User: This nanobody is designed against archaeal ribonuclease P protein component 4. How does it sit?

Target: MPNYKKIAKRIAKSRIHYLFERATKTFPENRELANKYVDLARLYAQRVRIKIPKEWKRRICHKCKKFLYPSVNCRIRMQSRKGKGSHVSITCLDCGNVNRYYIKI

Starting binder: EVQLVESGGGLVQPGRSLTLSCAASGFTVRNKDTGWYRQAPGKQRELVAAIVLDATLYADSVKGRFTISRDNAKNSIYLQMNSLRPEDTALYYCAAGQLGDDDKTYWGQGTQVTVSS

Predicted complex (target, then binder):
């Protein structure tokens, strides 16, 4: 049987996922509430000492911690350079932070 | 076990259309980065189209002609290719995972698209 700590972390991951789903649905109509959902998800992760799932981590601006919603408060661009691989940049329009992700070939 | 299976390639005349499909098994495409790459003989593999954070991205050479989509219910990724040109001739690969850091990217076997008179 799994121990209660493993179960508690699994439940926390499920609740974090739910909060990001809610933030996604809420953001177009109420950005402030969507950001509160993200703040709560980060608090849950800190409380049980787990990391935000990778699929949601890139939806949080590294600098200002706001929820990133494409075409509204962030811009995503693809660049290709000779002699280098392609990369994707995610610019937070709230604070200007730019994150670059290199695409493996 | 994770698997991506492409289909829909073939030989077509310039100006015609093709739809490429990529069926995923062993993981879900929901909330994943997904993309289509192509490699022509003697050239480097290039990213053609991608879905990143639910936004669609296209290489300049295919903008307005190609459309990437994801169907979460069918766990599949599609590339609609319109107004095909001879320079679109390539082996097309489906890819899925997470862009960036150390995340694993899964690849399909590829499907050949040949655009010729």
């Amino acid at each position: 049987m799994p121990n209660y700590k493993k179960i508690a972390k699994r439940i926390a991951k499920s609740r974090i996922h739910y909060l990001f789903e809610r933030a996604t649905k809420t953001f177009p109509e109420n950005r402030e509430l969507a950001n509160k959902y993200v703040d709560l998800a980060r608090l849950y992760a800190q409380r049980v000492r787990i990391k935000i799932p990778k699929e949601w981590k890139r939806r949080i601006c590294h600098k200002c911690k706001k929820f990133l919603y494409p075409s509204v408060n962030c811009r995503i661009r693809m660049q290709s350079r000779k002699g280098k691989g392609s990369h994707v940049s995610i610019t937070c329009l709230d604070c200007g932070n730019v994150n670059r992700y290199y695409i493996k070939i | 076990e994770v698997q991506l299976v492409e289909s829909g390639g073939g030989l077509v005349q310039p100006g015609r259309s093709l739809t490429l499909s990529c069926a995923a098994s062993g993981f879900t495409v929901r909330n994943k980065d997904t993309g289509w790459y192509r490699q022509a003989p003697g050239k480097q593999r290039e990213l053609v189209a991608a879905i990143v954070l639910d936004a669609t991205l296209y290489a300049d050479s295919v903008k307005g002609r190609f459309t990437i989509s994801r169907d979460n219910a069918k766990n599949s990724i599609y590339l609609q290719m319109n107004s095909l040109r001879p320079e679109d001739t390539a082996l097309y690969y489906c890819a899925a995972g997470q862009l960036g850091d150390d995340d694993k990217t899964y690849w399909g076997q590829g499907t050949q698209v040949t655009v010729s008179s």

Expert: CDR2 supplies a hydrophobic patch: Leu53, Ala55 and Leu57 cover a surface including target Pro70, Ile76, Met78 and Ile90. Binder Arg30, Asp33 and Asp54 form salt bridges with target Glu21, Arg58 and Arg59, respectively. In CDR3, Gln98 meets target Lys54 and Leu99 meets target Ile103. Numbering is sequential along each chain, not an antibody scheme.

All structures and binding outcomes here are predictions from modelled interfaces, not measurements.

User: The first round makes the binder mutations Arg30Tyr and Asp103Ile. What happens?

Expert: Predicted affinity is about the same, so the starting design remains the baseline. Position 30 gives up its salt bridge with target Glu21, while binder Ile103 gains contact with target Lys54. The loss and gain may offset each other.

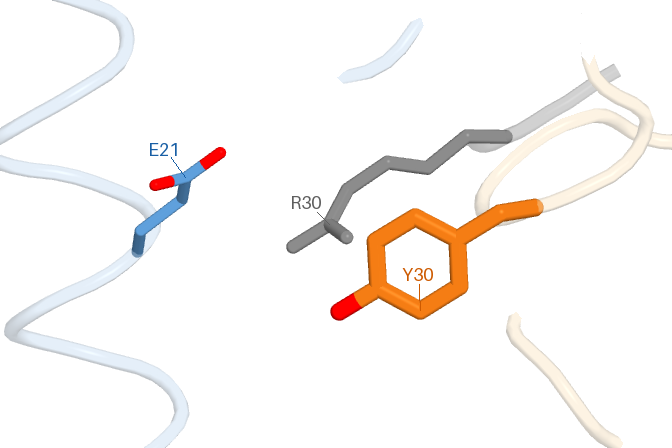
Arg30Tyr near target Glu21, with the old side chain gray, the new one orange and the target blue. Only one of the repeated predictions is pictured each time, with dashes for its possible hydrogen bonds; a bond that most other predictions lack is treated as absent in the text.

User: What about Tyr58Leu with Leu99Ala?

Expert: Expected affinity holds level, and neither is kept. Binder position 58 grazes target Met78 either way. Alanine loses leucine's contact with target Ile103, but new polar contacts with target Lys104 and Ile105 may compensate.

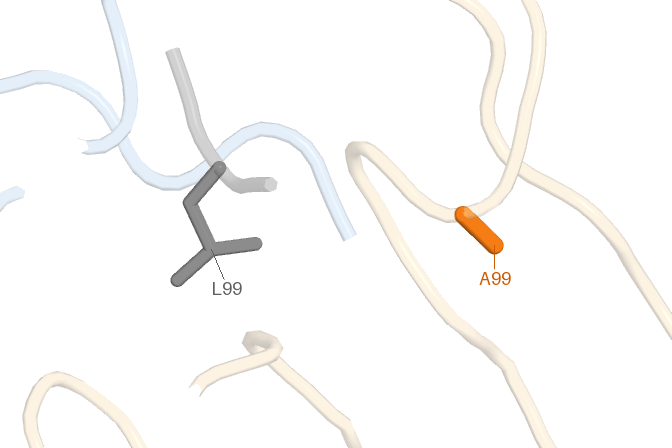
Leu99Ala, with the old binder overlaid on the new pose and no target residue near enough to draw.

User: And Thr56Pro with Tyr58Thr?

Expert: This CDR2 pair is expected to enhance affinity and becomes the baseline. Position 56 still has no lasting target contact, and position 58 still skims target Met78. Binder Trp107 gains contact with target Ile105, but the local contacts don't explain the result. Proline might steady the backbone.

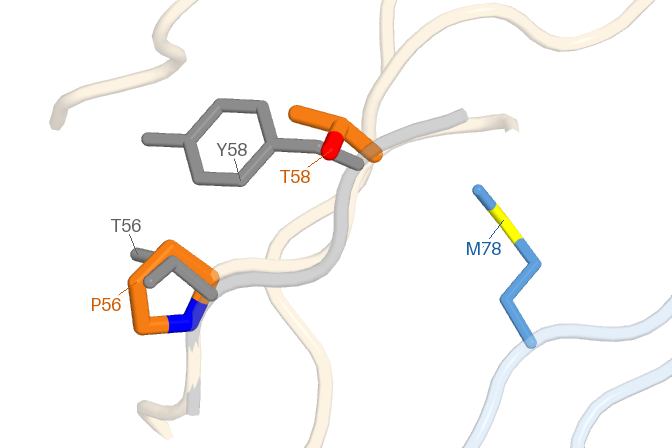
Tyr58Thr and Thr56Pro, shown with target Met78.

User: What does Asp33Glu do in CDR1?

Expert: Predicted affinity rises, and the mutation is kept. Glutamate preserves the salt bridge with target Arg58 and also lies against that side chain, probably thanks to its extra methylene. Nearby, binder Asn31 picks up target Trp56, although the Trp107 contact disappears.

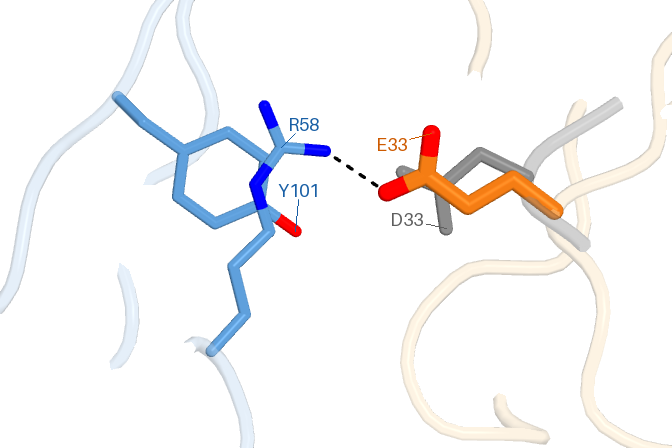
Asp33Glu with target Arg58 and Tyr101.

User: How does Leu53Tyr fare?

Expert: It is predicted to bind far more weakly, so leucine stays. Leucine nestles among target Arg58, Arg59, Pro70 and Ile90. Tyrosine keeps these, adds target Leu68 and Ile76, and hydrogen-bonds to the Arg58 backbone. Those gains don't explain the drop; perhaps the ring crowds a site suited to leucine.

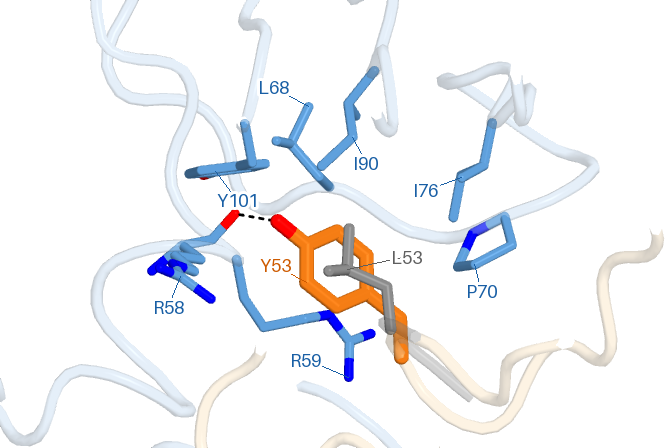
Leu53Tyr among target Arg58, Arg59, Leu68, Pro70, Ile76 and Ile90.

User: What about Asn31Lys?

Expert: Predicted affinity falls, and it is dropped. Asparagine hydrogen-bonds to target Glu21 and rests against target Trp56. Lysine trades both for contact with target Glu55, suggesting that the short amide fits this part of CDR1 better.

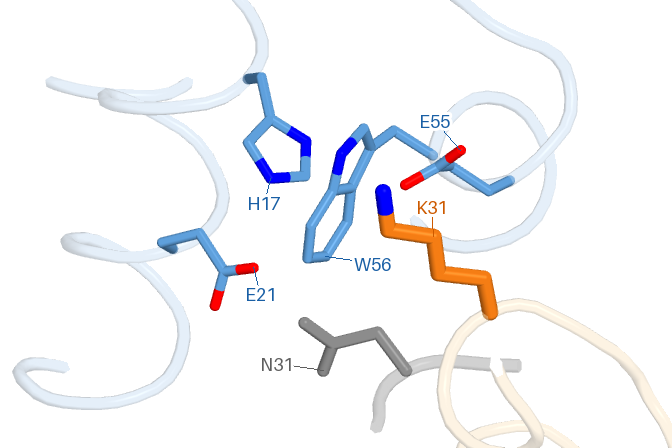
Asn31Lys with target Glu21, Glu55 and Trp56.

User: And Asp54Trp?

Expert: That is expected to reduce affinity greatly, so aspartate remains. Tryptophan lies against target Trp56 and Arg59 but cannot make the salt bridge to Arg59, and binder Leu53 loses target Pro70. Added surface seems a poor substitute for the charge pair.

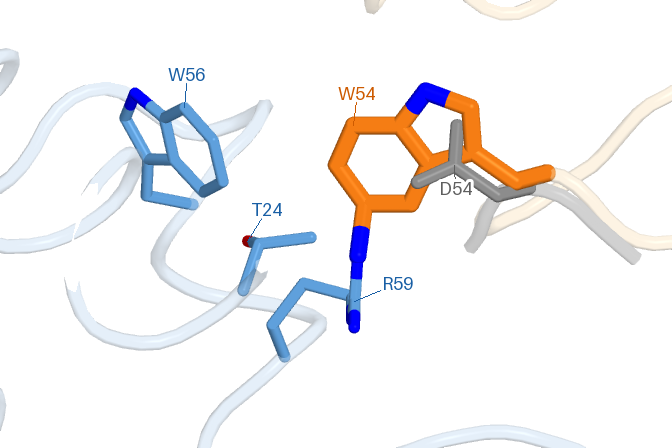
Asp54Trp with target Thr24, Trp56 and Arg59.

User: What comes of Lys32Asn?

Expert: Predicted affinity is essentially unchanged, and the baseline stands. Lysine only brushes target Glu55, and asparagine only brushes target Lys54 and Glu55, consistent with a peripheral position.

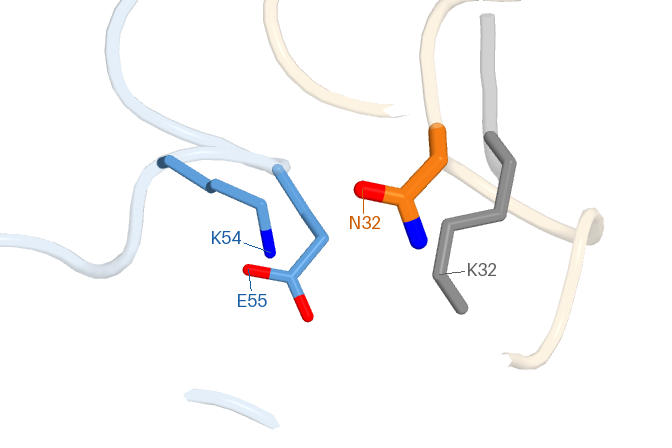
Lys32Asn beside target Lys54 and Glu55.

User: How about Val52Asn with Leu99Arg?

Expert: Predicted affinity falls sharply, and both are discarded. In the baseline, Val52 touches target Ile76 and Tyr101, and Leu99 touches target Ile103. The mutant cannot be placed reliably, so its contacts are unknown. Polar groups may suit these hydrophobic surfaces poorly, but neither mutation can be singled out.

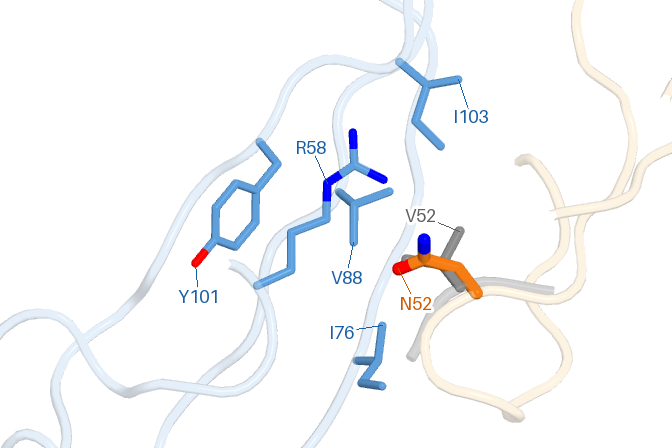
Val52Asn with target Ile76, Val88, Tyr101 and Ile103.

User: This round pairs Glu33Asp with Val52Ile. What follows?

Expert: The pair is predicted to bind more weakly and is not kept. Aspartate retains the salt bridge with target Arg58 but loses the packing, while position 52 moves from target Ile76 and Tyr101 to Val88 and Ile103. Binder Asp54 also loses its salt bridge. Undoing the earlier gain at 33 is a plausible cause, leaving isoleucine's own effect unclear.

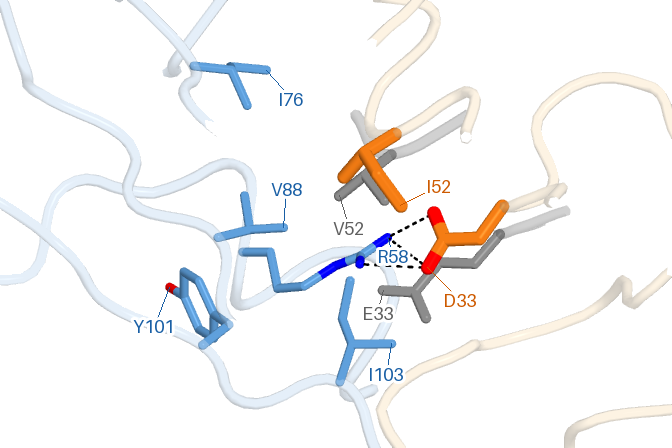
Val52Ile and Glu33Asp with target Arg58, Ile76, Val88, Tyr101 and Ile103.

User: What does Leu57Ile do?

Expert: Expected affinity stays about level, so leucine remains. Isoleucine keeps target Ile76 and Met78 and also reaches Val88. These target strands seem to accept either hydrophobic shape.

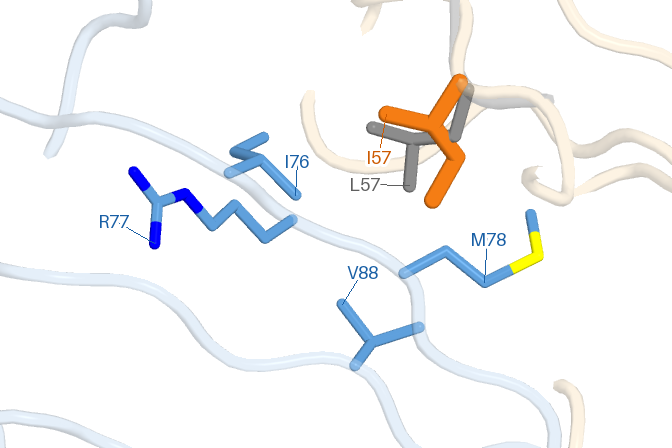
Leu57Ile with target Ile76, Met78 and Val88.

User: And Pro56Gly with Thr58Tyr?

Expert: They are expected to reduce affinity and are set aside. Position 56 stays off the target and position 58 still grazes target Met78, so contacts offer little explanation. Flexible glycine may loosen CDR2, though its effect cannot be separated from tyrosine's return.

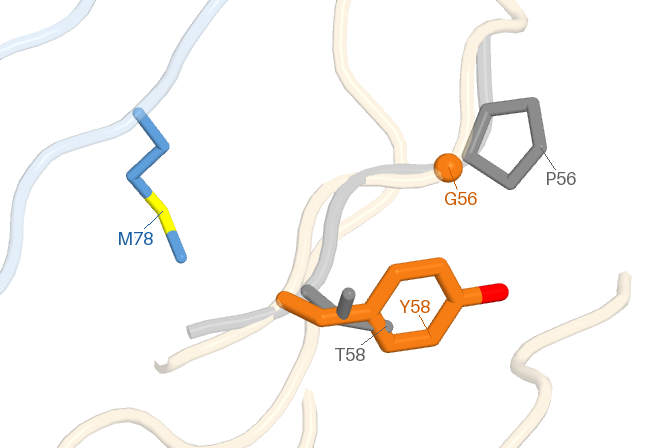
Thr58Tyr and Pro56Gly, shown with target Met78.

User: What about Leu53Glu with Leu99Tyr?

Expert: Predicted affinity falls, and the baseline holds. Of leucine's partners at position 53, glutamate keeps only target Arg58. Tyr99 leaves target Ile103 for target Glu55 and Lys104, plus a hydrogen bond to Arg58. The binder shifts and its Asp54 salt bridge breaks, suggesting that one or both leucines help seat it.

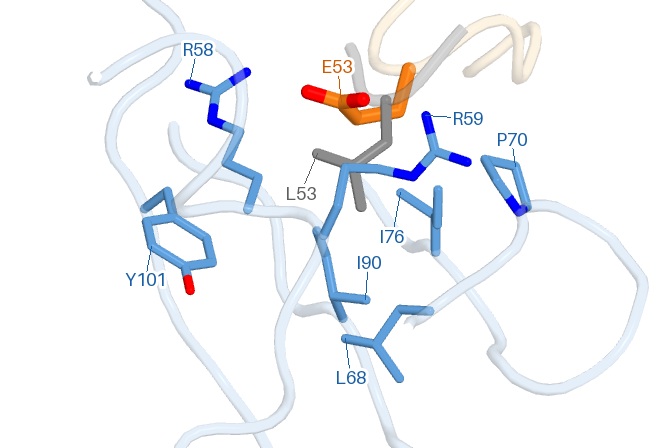
Leu53Glu among target Arg58, Arg59, Pro70 and Ile90.

User: How do Glu33Asp and Leu57Asp fare?

Expert: This design is predicted to bind much more weakly and is dropped. Asp33 again loses packing against target Arg58. Asp57 keeps target Met78 and hydrogen-bonds to its backbone, but lets go of target Ile76. A charge on this hydrophobic patch probably adds to the cost of shortening residue 33.

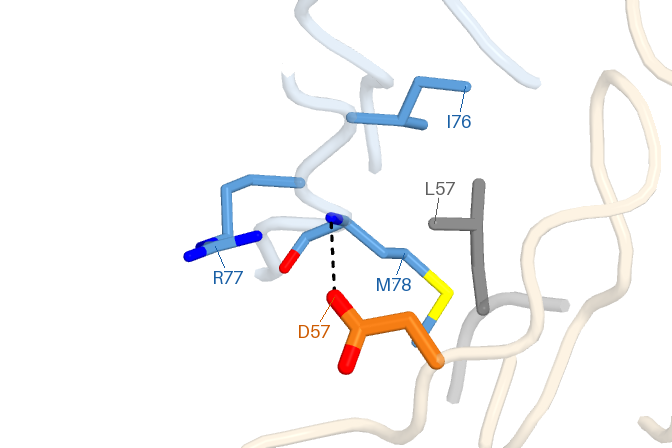
Leu57Asp with target Ile76, Arg77 and Met78.

User: And Glu33Asp with Ala55Ser?

Expert: Weaker binding is predicted, so neither is kept. Position 33 retains only its salt bridge with target Arg58, and serine merely skims target Pro70, where alanine sits snugly. The aspartate could account for the decline, so serine's share is uncertain.

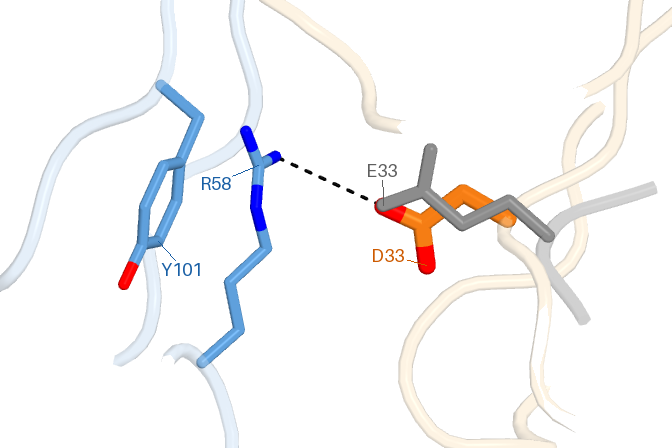
Glu33Asp with target Arg58 and Tyr101.

User: What happens with Val52Ile and Lys104Glu?

Expert: Predicted affinity rises, and both join the baseline. Ile52 keeps target Ile76 while losing target Tyr101. In CDR3, lysine has no stable contact, whereas Glu104 brushes target Lys54, which gains a salt bridge with binder Asp101. Binder Asn31 adds a backbone hydrogen bond to target Arg59. A more negative loop may suit this basic surface, but neither mutation is tested alone.

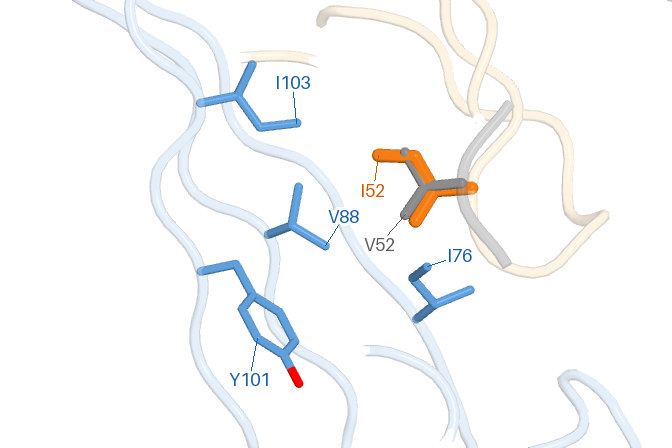
Val52Ile with target Ile76, Val88, Tyr101 and Ile103.

User: What about Ile52Asn with Ala55Val?

Expert: A large loss of affinity is expected, and both are rejected. Asn52 leaves target Ile76 and hydrogen-bonds to target Tyr101, while Val55 touches target Ile76 as well as Pro70. Binder Glu33 and Leu53 lose packing against target Arg58 and Pro70, respectively. Both designs with Asn52 fare badly, hinting that this position needs a hydrophobic residue, though each carries another mutation.

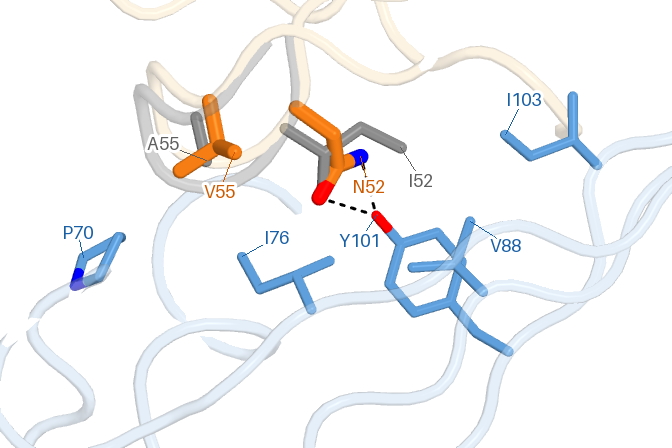
Ile52Asn and Ala55Val with target Pro70, Ile76 and Tyr101.

User: And Lys32Met with Ala59His?

Expert: Predicted affinity falls, leaving the baseline in place. Glancing contacts become firmer: Met32 rests against target Glu55, and His59 hydrogen-bonds to target Ser80. However, binder Gln98 and Leu99 lose target Lys54 and Ile103, which may outweigh those gains.

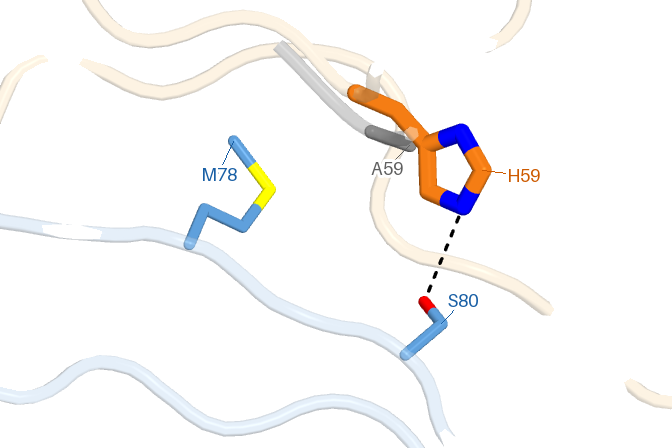
Ala59His with target Met78 and Ser80.

User: Which design is best overall?

Expert: The one carrying Asp33Glu, Val52Ile, Thr56Pro, Tyr58Thr and Lys104Glu. It is predicted to bind far more tightly than the start, with a confidently modelled interface.

Final binder: EVQLVESGGGLVQPGRSLTLSCAASGFTVRNKETGWYRQAPGKQRELVAAIILDAPLTADSVKGRFTISRDNAKNSIYLQMNSLRPEDTALYYCAAGQLGDDDETYWGQGTQVTVSS

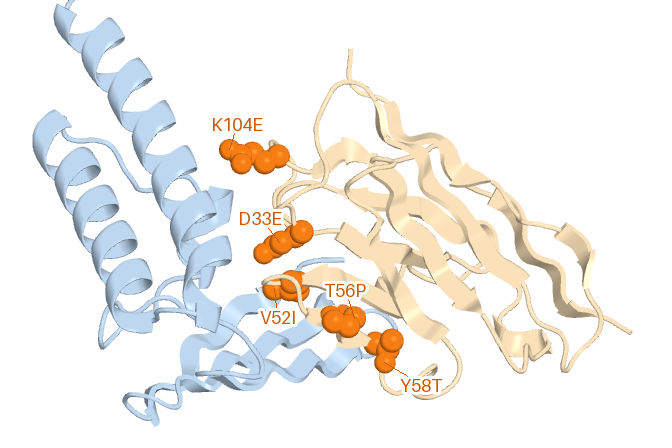
The final complex, with the target pale blue, the binder pale orange and side chains that differ from the start as orange spheres.

User: What does this target want from a binder?

Expert: The predictions favor a compact hydrophobic CDR2: isoleucine or valine at 52 against target Ile76, leucine at 53 beside target Pro70 and Ile90, and leucine or isoleucine at 57 over target Ile76 and Met78. Alanine appears to suit 55, although its replacements are never isolated. Binder Pro56 and Thr58 are favored as a pair, perhaps for loop shape.

Around that core, they favor acids facing the target's basic residues: binder Glu33, rather than aspartate, for target Arg58; binder Asp54 for target Arg59; and possibly an acidic CDR3 near target Lys54. Asparagine is preferred to lysine at binder position 31.

They argue against bulky aromatics at 53 or 54 and, from paired mutations, against polar or charged side chains at 52, 53 and 57. Extra contacts alone are no reason to disturb a snug hydrophobic fit or the salt bridges to target Arg58 and Arg59.